The target is the chaperone protein LpfB from Salmonella typhimurium.

Target sequence: GGVALSSTRVIYDGSRKEASLTVNNKSTTDEFLIQSWIDDANGNKKTPFIITPPLFKLSPTKNNVLRIVNTTNTLPQDRESVYWINVKAIPAKSEDAEAKNVLQIAVRTRLKLFYRPAGLKGNSMDGWNKLQFTSAGANQIKVENPSAFNLTFNKFYANGRDIEKTGMVPAKGSLNIELPAGTGKVSEVKYNIINDFGTAGDMLTQRVN

Starting minibinder sequence: MSEEEKKYDVTLIRKMNIEDITIGGPIVIDVTNTIKAKNVTKKEIEELRKKSKEAVEKFAEDYGKEKNAKFILIREGDKYTLKRLREDEQ

Predicted starting complex, target first:
């Protein structure tokens, strides 16, 4: 790639007027057309956010800042909400127009936007050891998250077995994690959570009830 | 006319999803290779399909080098998944 983003998630501080995300063109030669938009989990673009500029050209080695603004007062104030930022980089200059063909590689990066209300107490780390694990069905673990913050697993081990397909446990919600067939009863999980800066925290151990 | 002399206008599309959990949890990265070609023979289309495949695979290789990490490239027809090897978290 030639285009990089300044972070892997954006925390929208509900006490502030906007959040930002920097787009960097690392190419020394290529110009890109940058398209940005925000959607929900289902891809619906009708959201309480605006991202600007929605379209611009980004010259080699240059940066530009995307601004994200909450335009409504409709979001829950007792927990984080999650949306997605999309940034698509399209080469601005095609191959020679005299050639029979035009080759293009476009890259879309989709990352989470967490709206964090101003009145939430504590921080996301406070809930990491409060996750609750129970057996659910034949080969599932249900993870319940009583905290007001969305929590994303980095590593997850069930009875010492590395489980690759995990996910994000919604604030005040739950997630079902599929286990490989034949795993048997799981009594213990070990895991760590990704912090606001994209770094994995310390490993934690919990019992499965 | 032989098939070599018949000409076509084509759009070739090849997609790759990158599953990289190295920093900041799951980021979804979608790579789309598009080749638009006019007045090409069936043989030339086959050559373009090869170029499309090579472009996507090179992008995947370069991505792994930039991240200083090992990935597995999984191909299902014209769709690829580039997945980070978990043992290679350094």
């Amino acid at each position: 790639g030639g285009v990089a983003l300044s972070s892997t998630r954006v925390i929208y501080d509900g006490s502030r007027k906007e959040a930002s995300l920097t787009v960097n063109n690392k190419s020394t030669t290529d110009e890109f057309l940058i398209q940005s938009w925000i959607d929900d989990a289902n891809g619906n673009k009708k959201t309480p956010f605006i991202i600007t500029p929605p379209l611009f050209k980004l010259s080699p080695t240059k940066n530009n800042v995307l601004r994200i603004v909450n335009t409504t007062n409709t979001l829950p104030q007792d927990r984080e909400s999650v949306y997605w930022i999309n940034v698509k980089a399209i080469p601005a200059k095609s191959e020679d127009a005299e050639a029979k063909n035009v080759l293009q590689i476009a890259v879309r990066t989709r990352l989470k936007l967490f709206y964090r209300p101003a009145g939430l107490k504590g921080n996301s780390m406070d809930g990491w050891n409060k996750l609750q694990f129970t057996s659910a069905g034949a080969n599932q673990i249900k993870v319940e998250n009583p905290s007001a913050f969305n929590l994303t697993f980095n590593k997850f081990y069930a009875n010492g077995r590395d489980i690759e397909k995990t996910g994000m446990v919604p604030a005040k919600g739950s997630l079902n994690i599929e286990l490989p067939a034949g795993t048997g009863k799981v009594s213990e999980v070990k895991y760590n959570i990704i912090n606001d800066f994209g770094t994995a925290g310390d490993m934690l151990t919990q019992r499965v009830n | 006319m032989s098939e070599e002399e018949k000409k076509y206008d084509v759009t070739l599309i090849r997609k790759m999803n990158i599953e990289d959990i190295t920093i900041g949890g799951p980021i979804v990265i979608d790579v789309t290779n598009t080749i638009k070609a006019k007045n090409v023979t069936k043989k030339e289309i086959e050559e373009l399909r090869k170029k499309s495949k090579e472009a996507v695979e090179k992008f995947a290789e370069d991505y792994g080098k930039e991240k200083n990490a090992k990935f597995i490239l999984i191909r299902e027809g014209d769709k690829y998944t580039l997945k980070r090897l978990r043992e290679d978290e350094q």

All structures and binding changes here are computed predictions, not measurements.

## Round 1

The binder swaps T34Y, K36A and K38Q all fall on its second strand, where the old residues make backbone hydrogen bonds to target Q104, V102 and K100, respectively. The resulting design is predicted to be a far looser binder than the starting one, which is kept.

No reliable bound structure emerges. The swaps may disturb the pairing between binder and target strands, but none can be blamed individually.

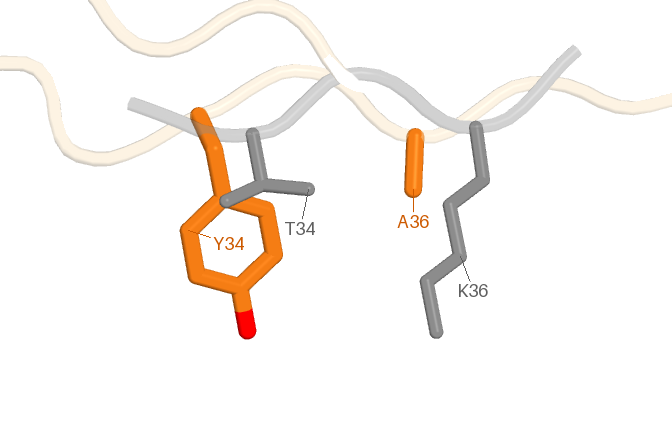
T34Y and K36A, with the old binder laid onto the new pose, old side chains gray and new ones orange; target residues, blue in close-ups, are out of range here. Each close-up shows one of several predicted models, with close polar atoms joined by dashes; some don't hold up in repeat predictions, and the text doesn't count them.

## Round 2

I21Y and P26E alter binder loop residues: I21 grazes target N154, and P26 rests on target T152. V28K changes a second-strand residue whose backbone bonds to target R110. Swap in all three and the binder ends up stronger in the prediction, becoming the best design so far.

E26 forms a salt bridge with target R9 and lies against target I194. K28 keeps the backbone bond, while Y21 finds no lasting contact. Placing an acid beside a basic target residue is a plausible source of the gain, though it is not tested alone.

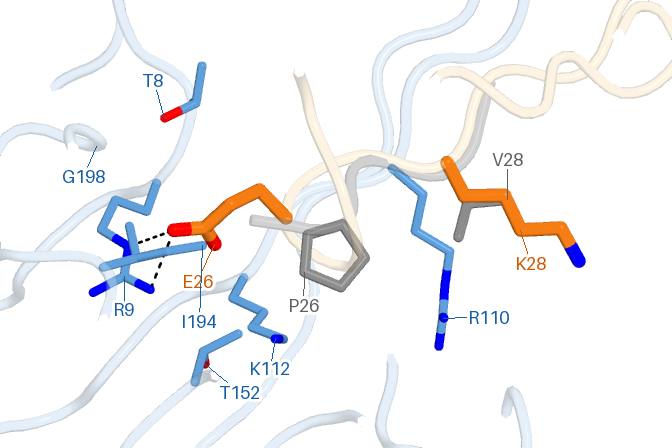
P26E and V28K among target T8, R9, R110, K112, T152 and I194.

## Round 3

T32M and K38E change strand residues that pair with the backbone of target A106 and K100. F59Q replaces a helix residue lying against target I105 and V107. This trio versus the best design so far: weaker predicted binding.

M32 keeps its backbone bond, but E38 only brushes target K100, and Q59 reaches target I105 without V107. Binder N33 also loses its contacts. Thinner hydrophobic cover and a loosened strand end could both contribute.

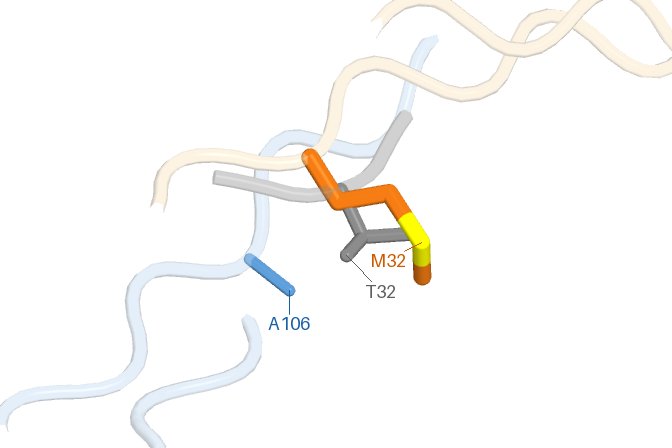
T32M beside target A106.

## Round 4

The swaps are I29G, T32Y and K51F. On the binder's strand, I29 skims target V107, R108 and T109, and T32 pairs with target A106. On its helix, K51 forms a salt bridge with target D96 and touches target L103. Relative to the best design so far, the set seems to strongly disfavor complex formation in the model.

The binder shifts position. Y32 gains contact with target K88, but F51 makes no stable contact, and binder V31 and N33 come off target V107 and I105. Glycine's flexibility may weaken the strand, and the lost salt bridge may add to the cost.

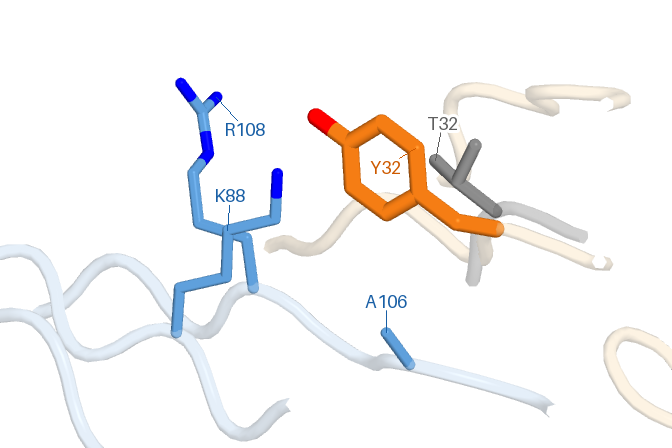
T32Y with target K88, A106 and R108.

## Round 5

Under evaluation are I27N, T34S and I35E. Binder loop residue I27 touches target T8; along the strand, T34 pairs with target Q104 and I35 leans on target L103. The result is a looser predicted binder than the best design so far.

N27 hydrogen-bonds to the backbone of target T8 and K112, yet binder K36 and K38 lose their backbone pairing. E35 still meets target L103, putting a charge against a hydrophobic side chain. That mismatch, with serine's weaker preference for strands, may fray this end of the interface.

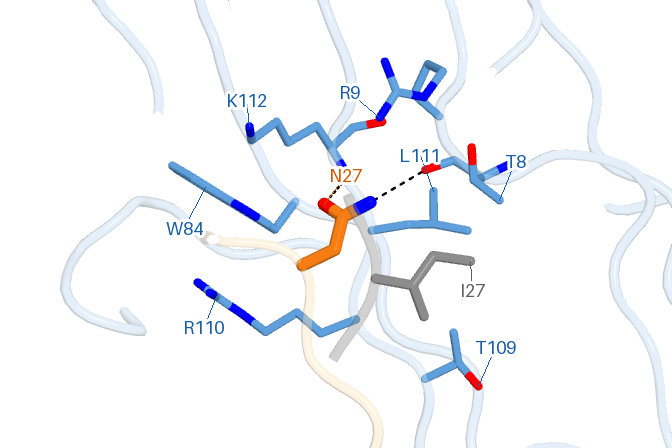
I27N among target T8, R9, W84, L111 and K112.

## Round 6

I29D, T32L and K51W revisit three binder positions: I29 lightly touches target V107 through T109, T32 bonds to target A106, and K51 meets target D96 and L103. Swap these in and the binder is expected to end up much weaker.

The complex cannot be placed with confidence, so no contacts explain the drop. Round 4 changes the same positions together, which leaves their separate roles unresolved.

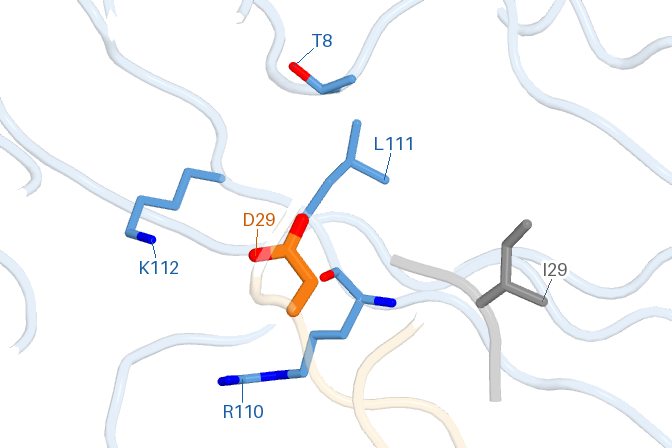
I29D, with the old binder laid onto the new pose, near target T8, R110, L111 and K112.

## Round 7

I35L and A37G change strand residues that sit against target L103 and N101. E61K in the helix and I72K in the third strand change residues without stable target contacts. These four versus the best design so far: stronger predicted binding, and all are carried forward.

L35 stays on target L103, and G37 only grazes target K100 and N101. Binder N33 and K51 actually lose contacts, so the contacts do not explain the gain. Leucine may fit better, or the added positive charge may act indirectly.

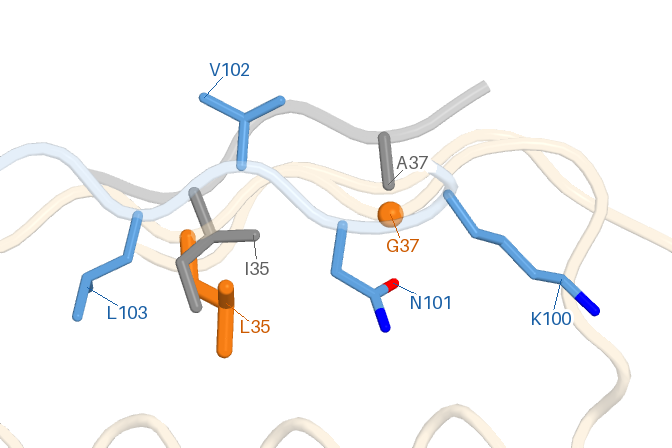
I35L and A37G alongside target K100, N101, V102 and L103.

## Round 8

T34L and V40E lie on the second strand, where T34 pairs with target Q104 and V40 rests against target K100. L48Q replaces a helix residue touching target N101. Relative to the best design so far, these swaps are predicted to heavily disfavor complex formation.

No dependable binding arrangement is found. Making both V40 and L48 polar might remove hydrophobic support at this end of the interface, although T34L could also contribute.

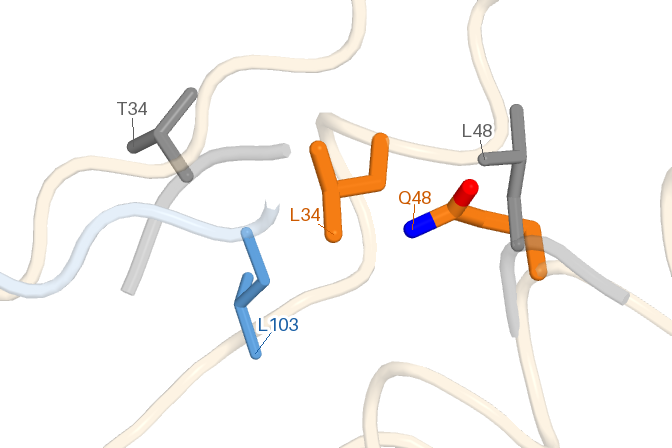
T34L and L48Q near target L103, with the old binder laid onto the new pose.

## Round 9

E26P and L35I restore starting residues, and R86K changes a loop near the binder's C terminus. E26 forms salt bridges with target R9 and K112, L35 contacts target L103, and R86 bridges to target D162 and E164. The resulting binder is modelled as far looser than the best design so far.

P26 still touches the target but cannot form salt bridges, and K86 keeps only the one to target D162. I35 remains on target L103, while binder A55 loses it. Lost charge pairing is a likely cause, consistent with round 2.

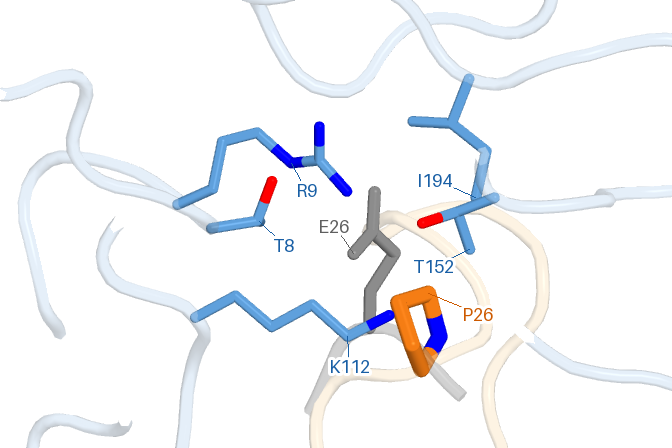
E26P with target T8, R9, K112, T152 and I194.

## Round 10

Here the swaps are E26D, D30W, T34Q and E66H. Binder E26 bridges to target R9 and K112, and D30 holds target R108 by both backbone and charge. T34 pairs with target Q104, and helix residue E66 bonds to the backbone of target G1. Swap in all four and predicted binding ends up much like that of the best design so far, which stays.

D26 preserves both salt bridges and adds a backbone bond to target K112. W30 trades its salt bridge for packing against target R108 and R110, while H66 loses contact. W30 and Q34 retain their backbone bonds, so gains and losses may roughly cancel.

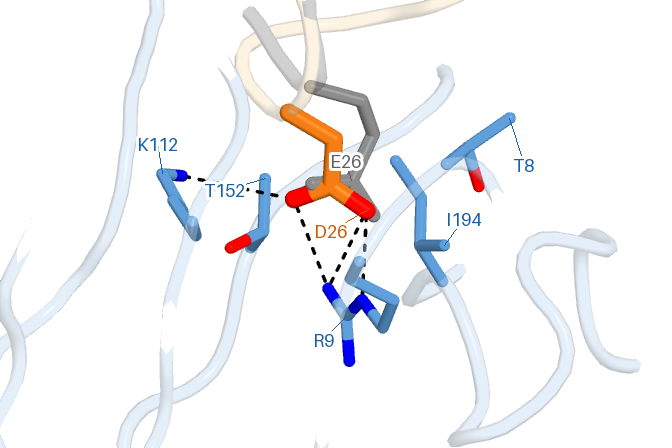
E26D with target T8, R9, K112, T152 and I194.

## Round 11

E26D returns, joined by K28D, I29W and K36M on the strand. Binder E26 bridges to target R9 and K112, K28 and K36 pair with target R110 and V102, and I29 skims target V107 through T109. This set versus the best design so far: much weaker computed binding.

The salt bridges and both backbone pairings survive, W29 bonds to target T109, and M36 lies against target V102. These contacts do not account for the loss. Since D26 is tolerated in round 10, suspicion falls more on the other swaps.

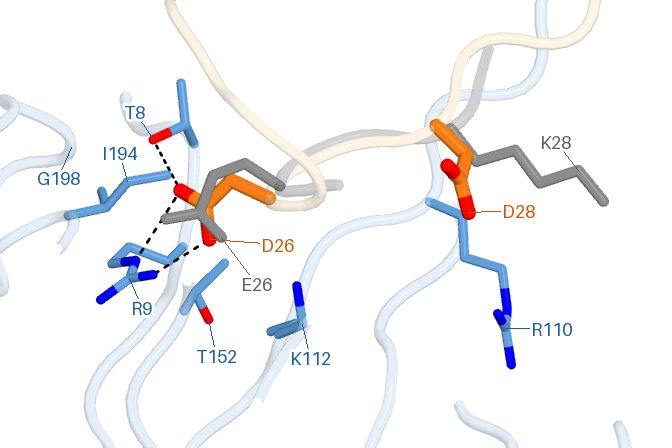
E26D and K28D among target T8, R9, R110, K112 and I194.

## Round 12

Y8K in the first strand and G24P in the loop change binder residues with no lasting target contact. E26P replaces the partner of target R9 and K112, and K28I the backbone partner of target R110. Relative to the best design so far, the combination seems to sharply disfavor the modelled complex.

P24 gains contacts around target T8 and I194, but the salt bridges at binder position 26 vanish, as do the backbone bonds at 28 and 30. Two nearby prolines may bend the loop in a way that unzips the adjoining strand.

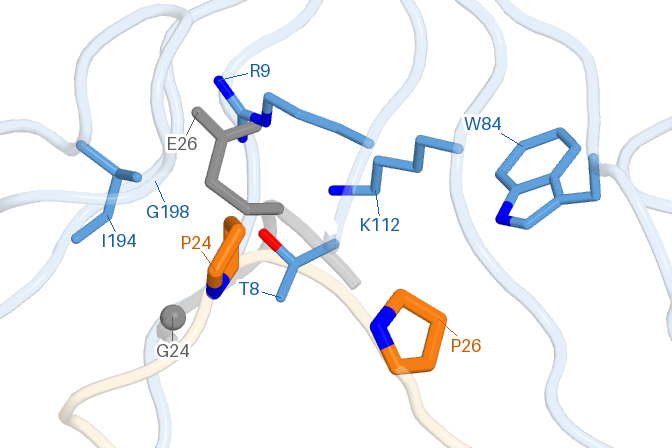
E26P and G24P, with the old binder laid onto the new pose, near target T8, R9, K112 and I194.

## Round 13

N33E and V40I sit on the second strand, where N33 lightly touches target L103 through I105 and V40 meets target K100. The accompanying N17D and D78N alter residues without stable target contacts. The result is predicted to be about as tight a binder as the best design so far, and is not kept.

E33 settles against target L103 and I105, and I40 stays on target K100. Meanwhile, binder E26 and K83 lose salt bridges to target K112 and E164, perhaps offsetting the added packing.

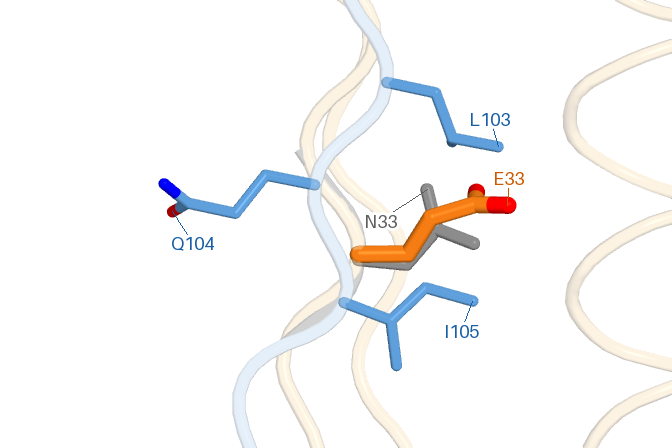
N33E beside target L103, Q104 and I105.

## Round 14

N33F changes the same strand residue, which skims target L103 through I105. With it come I23D in the loop and Y80F in the fourth strand, where neither old residue holds the target. Swap these in and the binder ends up stronger by prediction, making this the best design so far.

F33 lies against target I105, D23 grazes target I194, and F80 makes no stable contact. Binder I27 gains target T109 and L111. An aromatic ring should suit the target's isoleucine better than asparagine does, but the tighter loop packing may matter too.

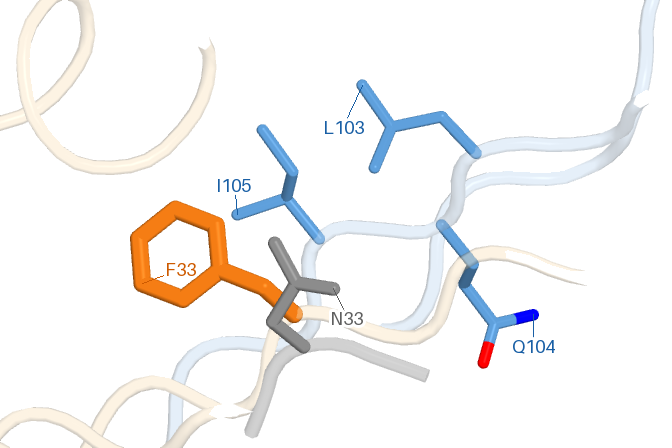
N33F beside target L103, Q104 and I105.

## Round 15

K28E and T34V change the backbone partners of target R110 and Q104. E89R replaces an acid in the binder's tail that sits near another acid, target E164. The three versus the best design so far: roughly equivalent predicted binding, so none is carried forward.

E28 gains salt bridges to target R108 and R110, V34 keeps its pairing, and R89 finds no partner. Binder I27 loses target T109 and L111, which may cancel the benefit of better matched charges.

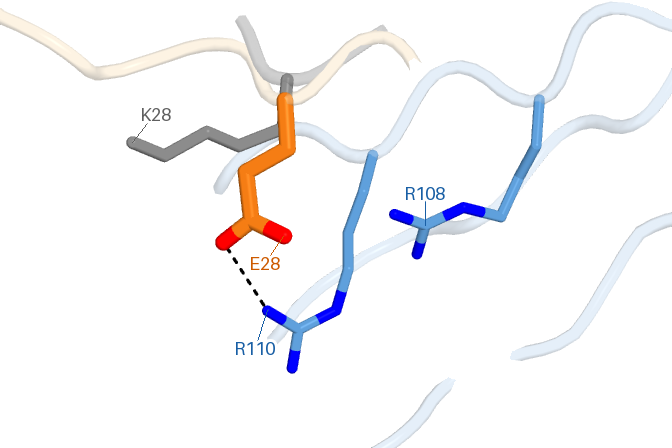
K28E with target R108 and R110.

## Round 16

The swaps are Y21D, E26D, I29E and R86K. Binder Y21 brushes target N154 and K155, and I29 brushes target V107 through T109. E26 engages target R9, K112 and T152, while R86 bridges to target D162 and E164. Relative to the best design so far, which is retained, the set seems to leave predicted complex formation about unchanged.

D26 and K86 preserve the salt bridges, E29 bonds to target T109, and D21 only grazes target E164. Keeping the charge pairs probably matters more than exact side-chain length. Tolerance of K86 here also points toward E26P or L35I as the trouble in round 9.

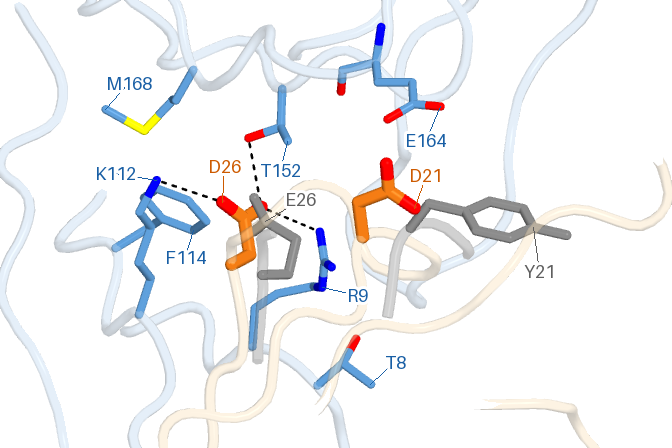
E26D and Y21D among target R9, K112, F114, T152 and E164.

## What the predictions favor

The overall best design comes from round 14 and is predicted to bind far more strongly than the start. It carries I21Y, I23D, P26E, V28K, N33F, I35L, A37G, E61K, I72K and Y80F.

Final sequence: MSEEEKKYDVTLIRKMNIEDYTDGGEIKIDVTFTLKGKNVTKKEIEELRKKSKEAVEKFAKDYGKEKNAKFKLIREGDKFTLKRLREDEQ

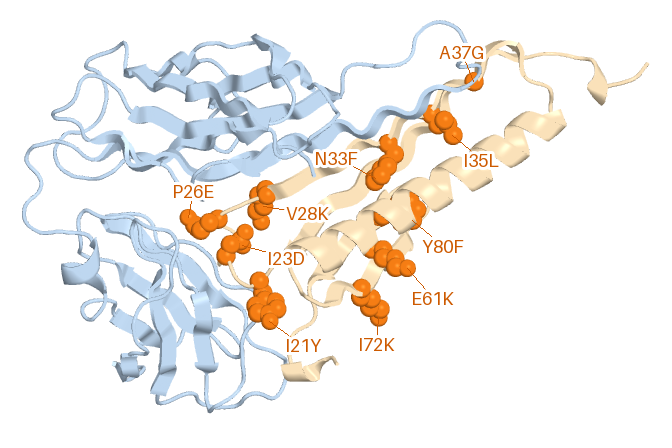
The final complex, with the target pale blue, the binder pale orange and side chains that differ from the start as orange spheres.

The predictions favor a binder strand whose positions 28, 30, 32, 34 and 36 pair by backbone with target R110, R108, A106, Q104 and V102. Between them, they favor hydrophobic side chains: binder V31, F33 and L35 cover target V107, I105 and L103, backed by A55 and F59 from the binder's helix. Binder I27 extends this packing to target T109 and L111.

Around the strand, they favor complementary charges: an acid at binder position 26 for target R9 and K112, and basic residues at 83 and 86 for target D162 and E164. Binder positions 28, 30 and 34 accept some variety while their backbone pairing holds.

Because every swap comes in a group, the warnings are tentative. The predictions disfavor proline at binder position 26, polar replacements at 35, 48 and 59, larger hydrophobic residues at 32, and replacing the lysines at 36, 38 and 51. Above all, they favor keeping the strand paired and its hydrophobic face covered.